# Fitting a minibinder to the protein of ribonuclease P

The starting design is a helical minibinder of 92 residues that sits against an arginine-rich surface of its target, the ribonuclease P protein component from an Actinomycetes bacterium. All structures and binding effects described here come from computer modelling rather than measurement.

Target sequence: MLPRNARLTSPEEFARTTKSGFRQSSTSLVAYLYLTEKTEPARCGLIVSKNVGGSVVRHRIARQLRHGLLEHITQLPTGALIVIRALPTATAKEVRQELDLALPKLITKSLAKK

Starting binder: DEELIEFIFDQLASLMDEEEPLDFEAVMNMRRELRISRRRFKRIMRRFFEEEIADIRKHIEEEPTEEDLELLEYFEESFENSKDFFKELDRQ

Predicted complex (target, then binder):
Amino acid sequence: MLPRNARLTSPEEFARTTKSGFRQSSTSLVAYLYLTEKTEPARCGLIVSKNVGGSVVRHRIARQLRHGLLEHITQLPTGALIVIRALPTATAKEVRQELDLALPKLITKSLAKK
Amino acid sequence: DEELIEFIFDQLASLMDEEEPLDFEAVMNMRRELRISRRRFKRIMRRFFEEEIADIRKHIEEEPTEEDLELLEYFEESFENSKDFFKELDRQ
Repeated sequence: MLPRNARLTSPEEFARTTKSGFRQSSTSLVAYLYLTEKTEPARCGLIVSKNVGGSVVRHRIARQLRHGLLEHITQLPTGALIVIRALPTATAKEVRQELDLALPKLITKSLAKK
Repeated sequence: DEELIEFIFDQLASLMDEEEPLDFEAVMNMRRELRISRRRFKRIMRRFFEEEIADIRKHIEEEPTEEDLELLEYFEESFENSKDFFKELDRQ
């Protein structure tokens, strides 16, 4: 789904993004965005932990989130690190809609300058 | 310790995408960044696969869909591939 060059896989970059990034919460997810100084394409990662549900449910949620991120990928700021954390209320049926609402708000926050 | 194992499980799960084989280069980069020995990481990966496969099988017991059966096959194949990967790594 996500191309390999758009995947966030570094534990350090995950931690930096969730601790220092811009945040947008919704009922079933939290979206984080950390701006780097790099000129490479944005990279995205997921956190879908066992508190969300069983393995099949978690996989379905992750798939929906990857599809959603792929559809937004050209709108993401260059050099951004993005992490989507699913909350225990997440469902595969609704999580995509919440991502579609949260990402534009998050992008707007990250680009808002004086 | 428990938080570290949970983080590793979350990251392994995020790499499990049926359209592509498990990316062992990404897996080993994660291990190096976390400063975990190969032996400990191998045990954590084994536990991940065993727990996920067992949970998928439990889900399927009632009324499996074709999609659920394909997911199980993908996890089982990925587990076997991980065993082969570590065997080859240990021979080097």

The binder's first two helices gather around target Pro11, while the acidic loop between them reaches target Arg4, Arg7 and Arg63. Its third and fourth helices meet the target between Lys50 and Arg63. Each round makes substitutions in the current lead, the best binder so far, and is judged against it.

## Aspartate 55 to serine

What does a smaller, neutral side chain do in the third helix? Predicted affinity is higher. Like the aspartate, serine rests against target Ser55 and hydrogen-bonds to its backbone, so the local contacts do not explain the gain. This variant becomes the current lead.

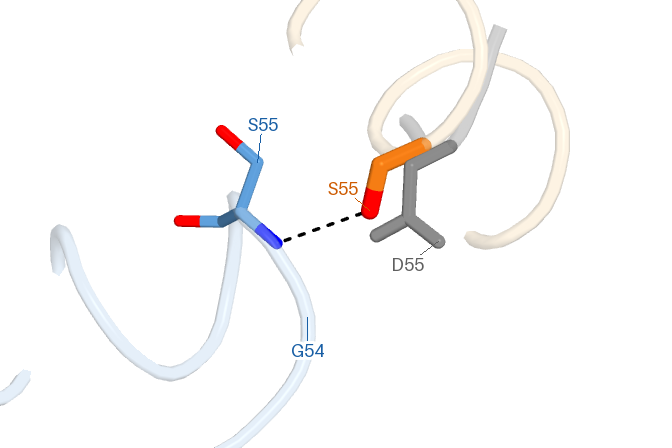
Aspartate 55 to serine beside target Gly54 and Ser55, with the old side chain gray, the new one orange and target residues blue. In every panel, a dashed line is a polar contact in that particular model; the text follows the consensus of the predictions, so the two can differ.

## Phenylalanine 7 to proline, methionine 30 to leucine, serine 55 to asparagine

How does one change in each of the first three helices fare? The calculation disfavors the set. Leu30 still meets target Pro11 and Asn55 adds a hydrogen bond to target Ser55, but position 7 loses its hold on target Pro11. Proline may also unsettle the first helix, though its effect is not isolated.

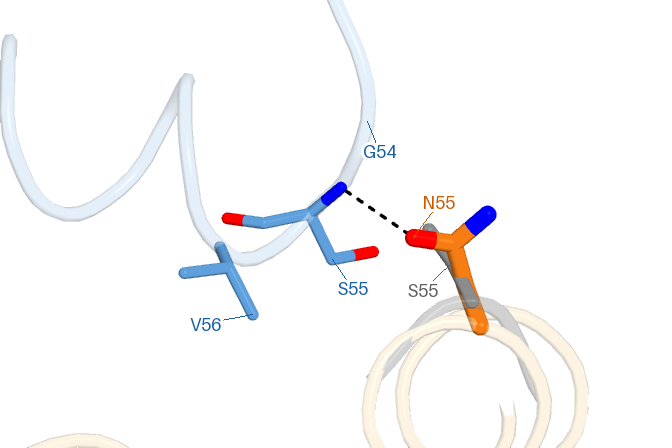
Serine 55 to asparagine near target Gly54, Ser55 and Val56.

## Aspartate 23 to leucine

What if this loop acid turns hydrophobic? By the model, the variant is less likely to bind. A salt bridge to target Arg4 gives way to contact with target Met1, and the binder shifts. The nonpolar contact seems a poor exchange for the charge pair.

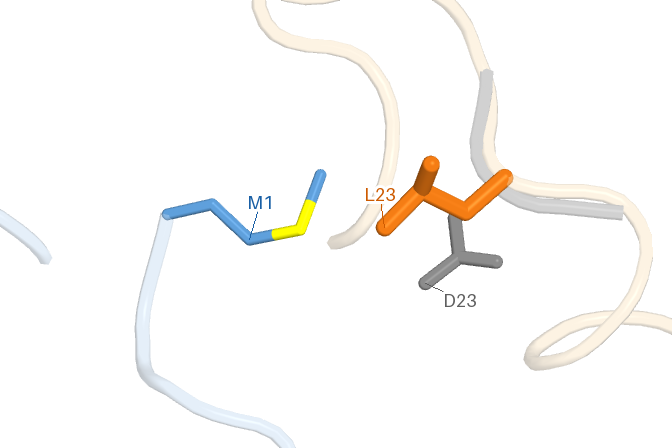
Aspartate 23 to leucine near target Met1, with the old binder overlaid on the new pose.

## Glutamate 18 to alanine

What comes of trimming this loop residue to a methyl group? Predicted affinity is lower. Glu18 hydrogen-bonds to target His59 and pairs with target Arg63, whereas alanine only grazes the histidine. Reach and charge probably both count here.

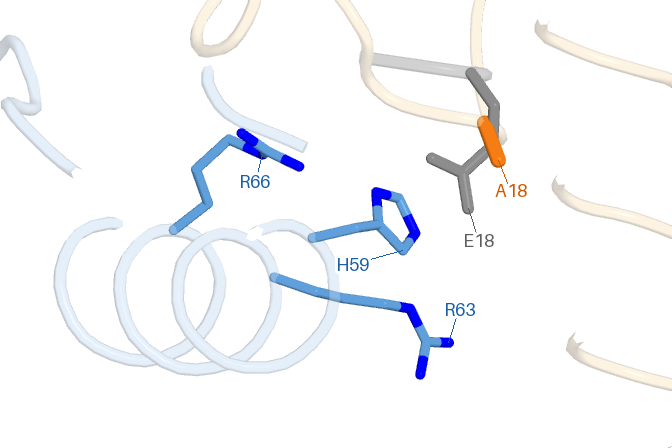
Glutamate 18 to alanine with target His59, Arg63 and Arg66.

## Phenylalanine 7 to tyrosine, leucine 15 to lysine, glutamate 52 to lysine

How are a tyrosine and two lysines received? The calculation strongly disfavors them. In the current lead, Phe7 touches target Pro11, Leu15 touches target Thr9, and Glu52 pairs with target Arg58. The variant cannot be placed reliably, so its contacts are unknown, but repulsion between the lysines and this positive surface is plausible.

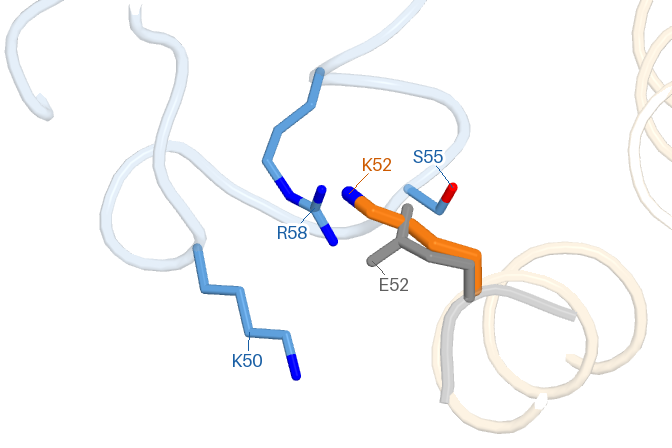
Glutamate 52 to lysine, overlaid on the earlier design's pose, with target Lys50, Ser55 and Arg58.

## Aspartate 17 to glutamate, glutamate 51 to tyrosine, leucine 71 to arginine

What follows when all three side chains grow? Predicted affinity is much lower. Salt bridges from position 17 to target Arg7 and from position 51 to target Lys50 disappear, as does the contact between position 71 and target Val56. The binder moves, and new hydrogen bonds from Glu17 and Arg71 to target His59 apparently cannot compensate.

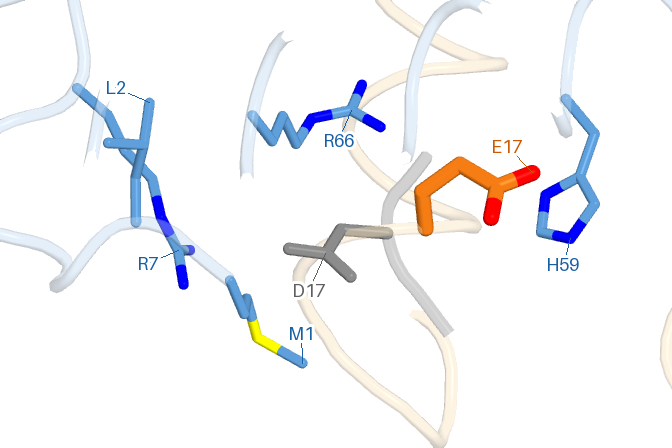
Aspartate 17 to glutamate among target Met1, Arg7, His59 and Arg66.

## Glutamine 11 to alanine, methionine 30 to histidine, glutamate 33 to threonine

How do the first two helices take these substitutions? The model finds binding far less likely. Ala11 lets go of target Phe14, and His30 meets that ring instead of target Pro11 as the binder repositions. Thr33, probably too short, lacks the glutamate's hydrogen bonds to target Ser10 and the backbone of target Glu12.

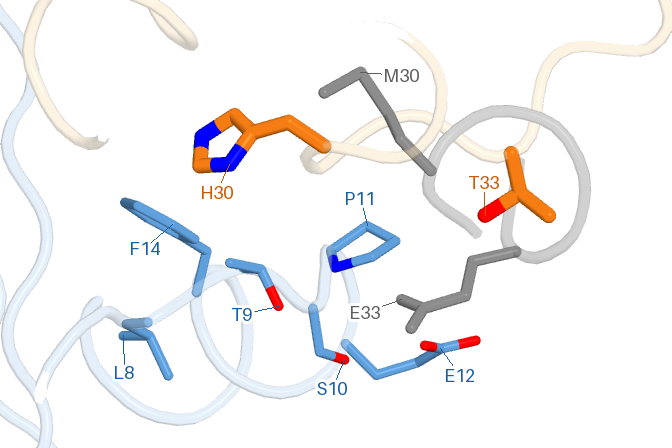
Glutamate 33 to threonine and methionine 30 to histidine near target Ser10, Pro11, Glu12 and Phe14.

## Leucine 71 to tyrosine

Does an aromatic ring suit this spot in the fourth helix? It is disfavored by the calculation. Tyrosine touches target Val56 and His59 just as leucine does, but the binder shifts and Asp10 loses its hydrogen bond to target Ser49. Accommodating the ring may cost contacts elsewhere.

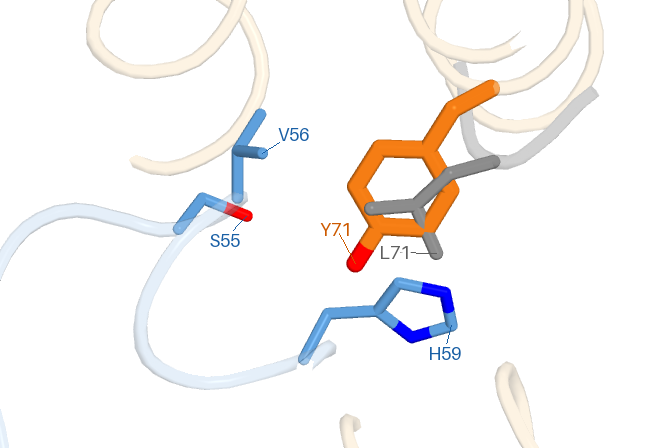
Leucine 71 to tyrosine beside target Ser55, Val56 and His59.

## Aspartate 17 to asparagine

What happens when this loop residue keeps its shape but sheds its charge? Predicted affinity is essentially unchanged, and the current lead stays. Asparagine gives up the salt bridge to target Arg7, remains against target Arg66 and picks up target Met1. The charge here appears dispensable.

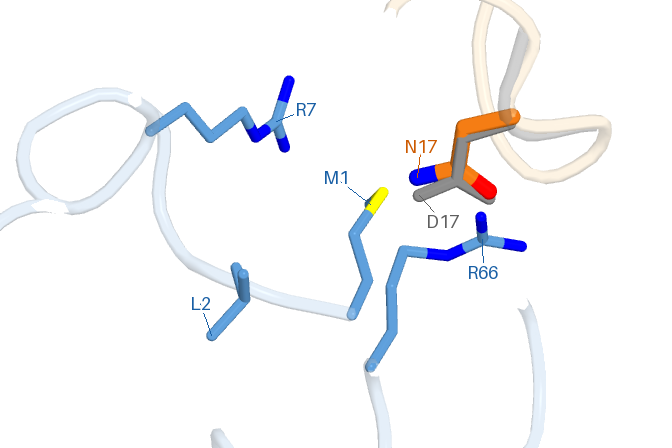
Aspartate 17 to asparagine with target Met1, Leu2, Arg7 and Arg66.

## Aspartate 17 to serine

And a smaller neutral residue in the same place? Binding becomes less likely, by the model. Serine touches target Ala62 and hydrogen-bonds to target Arg66, but its own link to target Arg7 is gone, and neighboring Glu18 and Glu20 lose salt bridges too. Since asparagine is tolerated, a rearranged loop is a likelier cause than the missing charge.

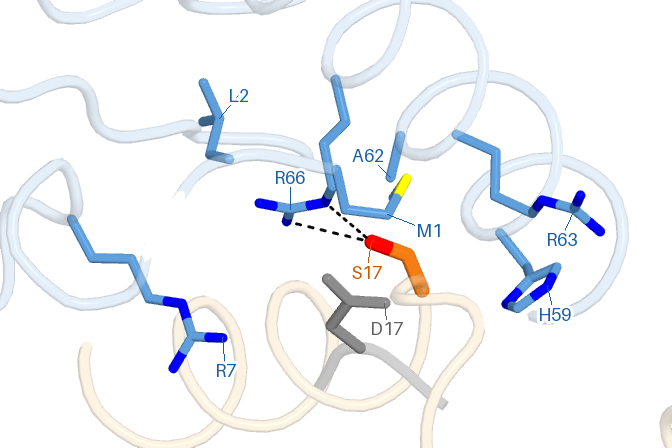
Aspartate 17 to serine among target Arg7, Ala62, Arg63 and Arg66.

## Glutamate 19 to glutamine, glutamate 51 to leucine, leucine 71 to methionine

What results from neutralizing two acids and adding a methionine? Predicted affinity falls sharply. Met71 preserves the contacts with target Val56 and His59, but Gln19 loses the hydrogen bond to the backbone of target Met1, and Leu51 cannot pair with target Lys50. The lost acids are the likelier cause, though neither is tested alone.

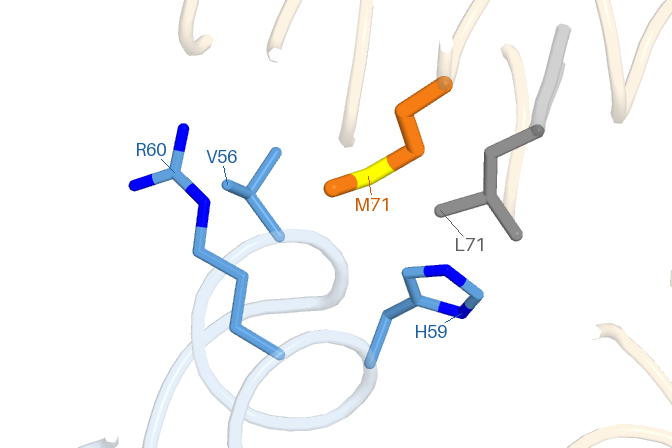
Leucine 71 to methionine beside target Val56, His59 and Arg60.

## Phenylalanine 7 to leucine, serine 14 to asparagine, methionine 16 to alanine

How does reworking the first helix and adjoining loop turn out? The calculation favors it. Where Ser14 only brushes the target, Asn14 lies against target Phe14 and hydrogen-bonds to the backbone of target Leu8 and Leu46. An amide suits exposed backbone because it can both donate and accept hydrogen bonds.

Leu7 drops the contact with target Pro11, and position 16 stays peripheral. Asn14 is thus a plausible contributor, but the gain belongs to the set, and all three substitutions pass into the current lead.

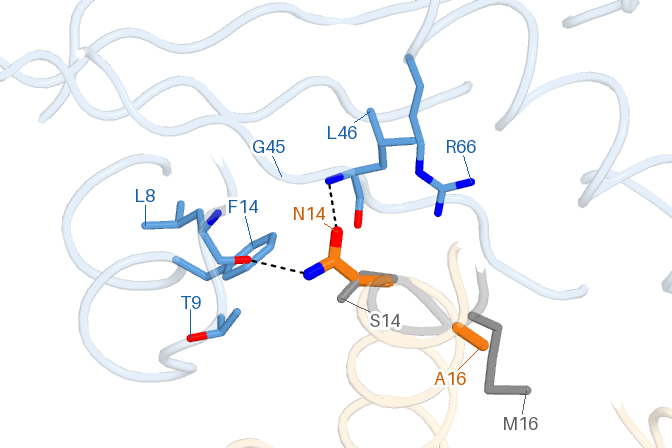
Serine 14 to asparagine and methionine 16 to alanine with target Leu8, Phe14, Leu46 and Arg66.

## Asparagine 14 to leucine, glutamate 18 to methionine, glutamate 19 to tyrosine

What if this stretch becomes more hydrophobic? The variant is much less likely to bind, by the model. Leu14 nestles against target Phe14 and Leu46, but its side chain cannot make the asparagine's hydrogen bonds. Met18 forfeits the salt bridge to target Arg63, and Tyr19 only skims target Met1.

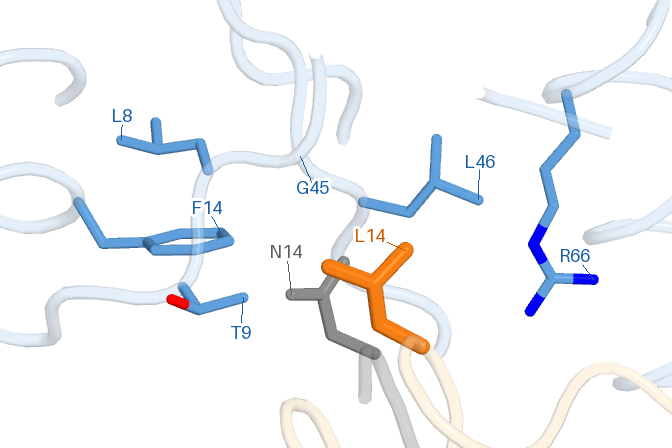
Asparagine 14 to leucine among target Leu8, Phe14, Leu46 and Arg66.

## Glutamate 19 to tryptophan, glutamate 51 to phenylalanine, glutamate 52 to threonine

Can two aromatics and a threonine stand in for glutamates? Predicted affinity is far lower. Trp19 still lies against target Met1, but the third helix loses its salt bridges to target Lys50 and Arg58. Phe51 and Thr52 offer hardly any contact in return.

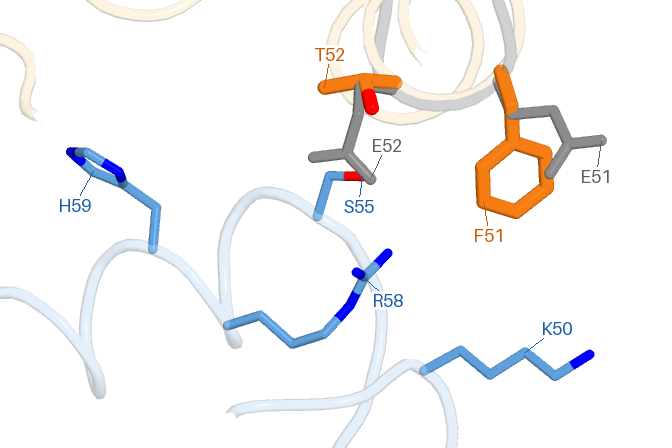
Glutamate 52 to threonine and glutamate 51 to phenylalanine near target Lys50, Ser55, Arg58 and His59.

## Glutamine 11 to glutamate, glutamate 19 to tyrosine, glutamate 33 to aspartate

What about a set that preserves the net charge? It is heavily disfavored by the calculation. Glu11 keeps target Phe14 but leaves target Pro11, while Tyr19 touches target Met1 and Arg63. Asp33, one carbon shorter than glutamate, loses the hydrogen bonds to target Ser10 and Glu12, which suggests that reach matters there.

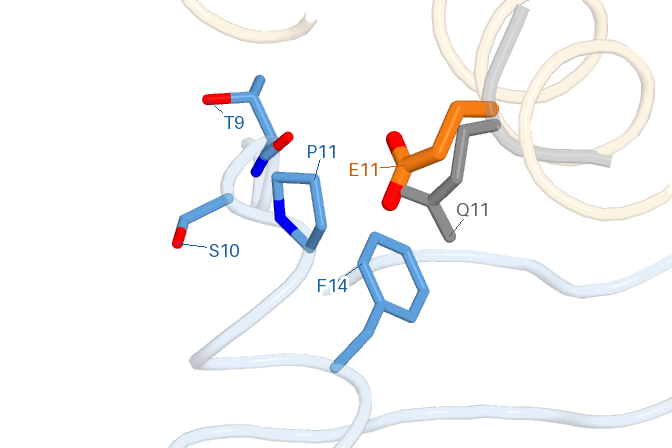
Glutamine 11 to glutamate beside target Thr9, Ser10, Pro11 and Phe14.

## Glutamate 52 to serine

How does serine do at this third-helix position? Predicted affinity drops steeply. Glu52 pairs with target Arg58 and hydrogen-bonds to target Ser55 and His59, whereas serine scarcely reaches target Ser55. This lone substitution points to Glu52 as an anchor, consistent with the poor predictions for sets containing lysine or threonine here.

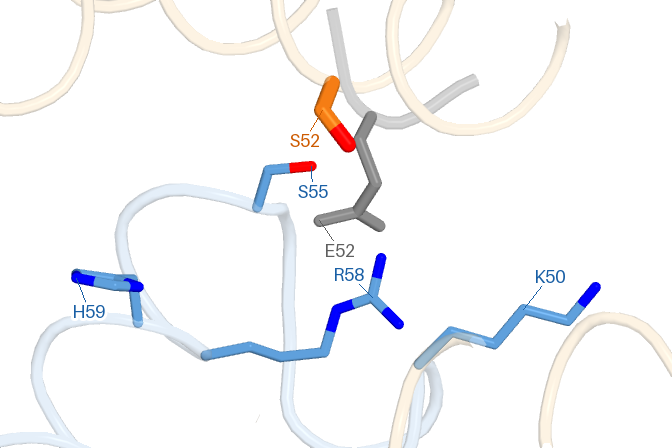
Glutamate 52 to serine with target Lys50, Ser55, Arg58 and His59.

## Alanine 26 to leucine, leucine 34 to phenylalanine, leucine 71 to valine

What does resizing three nonpolar residues do? The model makes binding far less likely. In the second helix, Leu26 gains contact with target Arg4 and Phe34 stays on target Pro11. The shorter Val71 keeps target His59 but loses target Val56. Contacts along the first helix change too, so no single cause stands out.

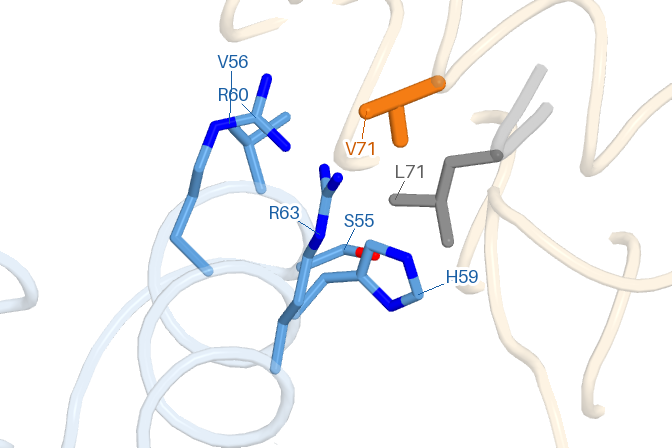
Leucine 71 to valine near target Val56, His59, Arg60 and Arg63.

## The final design

The best design overall combines aspartate 55 to serine with phenylalanine 7 to leucine, serine 14 to asparagine and methionine 16 to alanine. Its predicted affinity is higher than the starting binder's, and its interface is modelled with confidence.

Final binder: DEELIELIFDQLANLADEEEPLDFEAVMNMRRELRISRRRFKRIMRRFFEEEIASIRKHIEEEPTEEDLELLEYFEESFENSKDFFKELDRQ

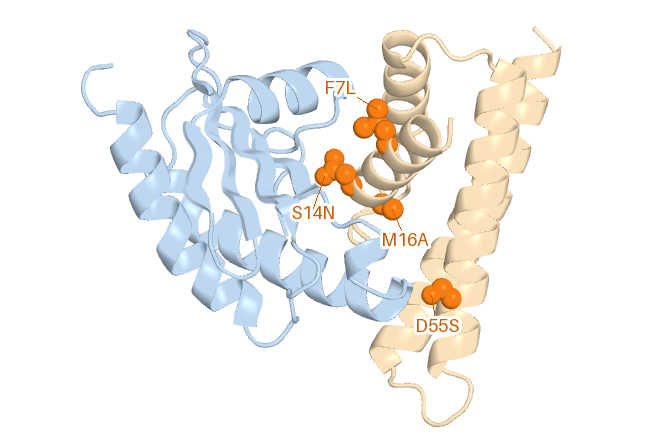
The final complex, with the target pale blue, the binder pale orange and side chains that differ from the start as orange spheres.

## What this target wants from a binder

The predictions favor acidic side chains that reach the target's positive charges. Single substitutions make the clearest case for binder Glu52 at target Arg58, followed by Glu18 at target Arg63 and Asp23 near target Arg4. Combined substitutions suggest keeping Glu51 at target Lys50 and Glu33 at target Ser10. Binder position 17 accepts aspartate or asparagine better than serine.

Among the binder's neutral residues, the model prefers serine to aspartate at 55, and leucine to tyrosine at 71, against target Val56 and His59. It also favors Asn14 reaching the target backbone, at least alongside Leu7 and Ala16.

The predictions argue against shortening the anchoring glutamates or trading polar partners for hydrophobic bulk. More tentatively, they discourage lysines facing this positive surface and proline within the first helix.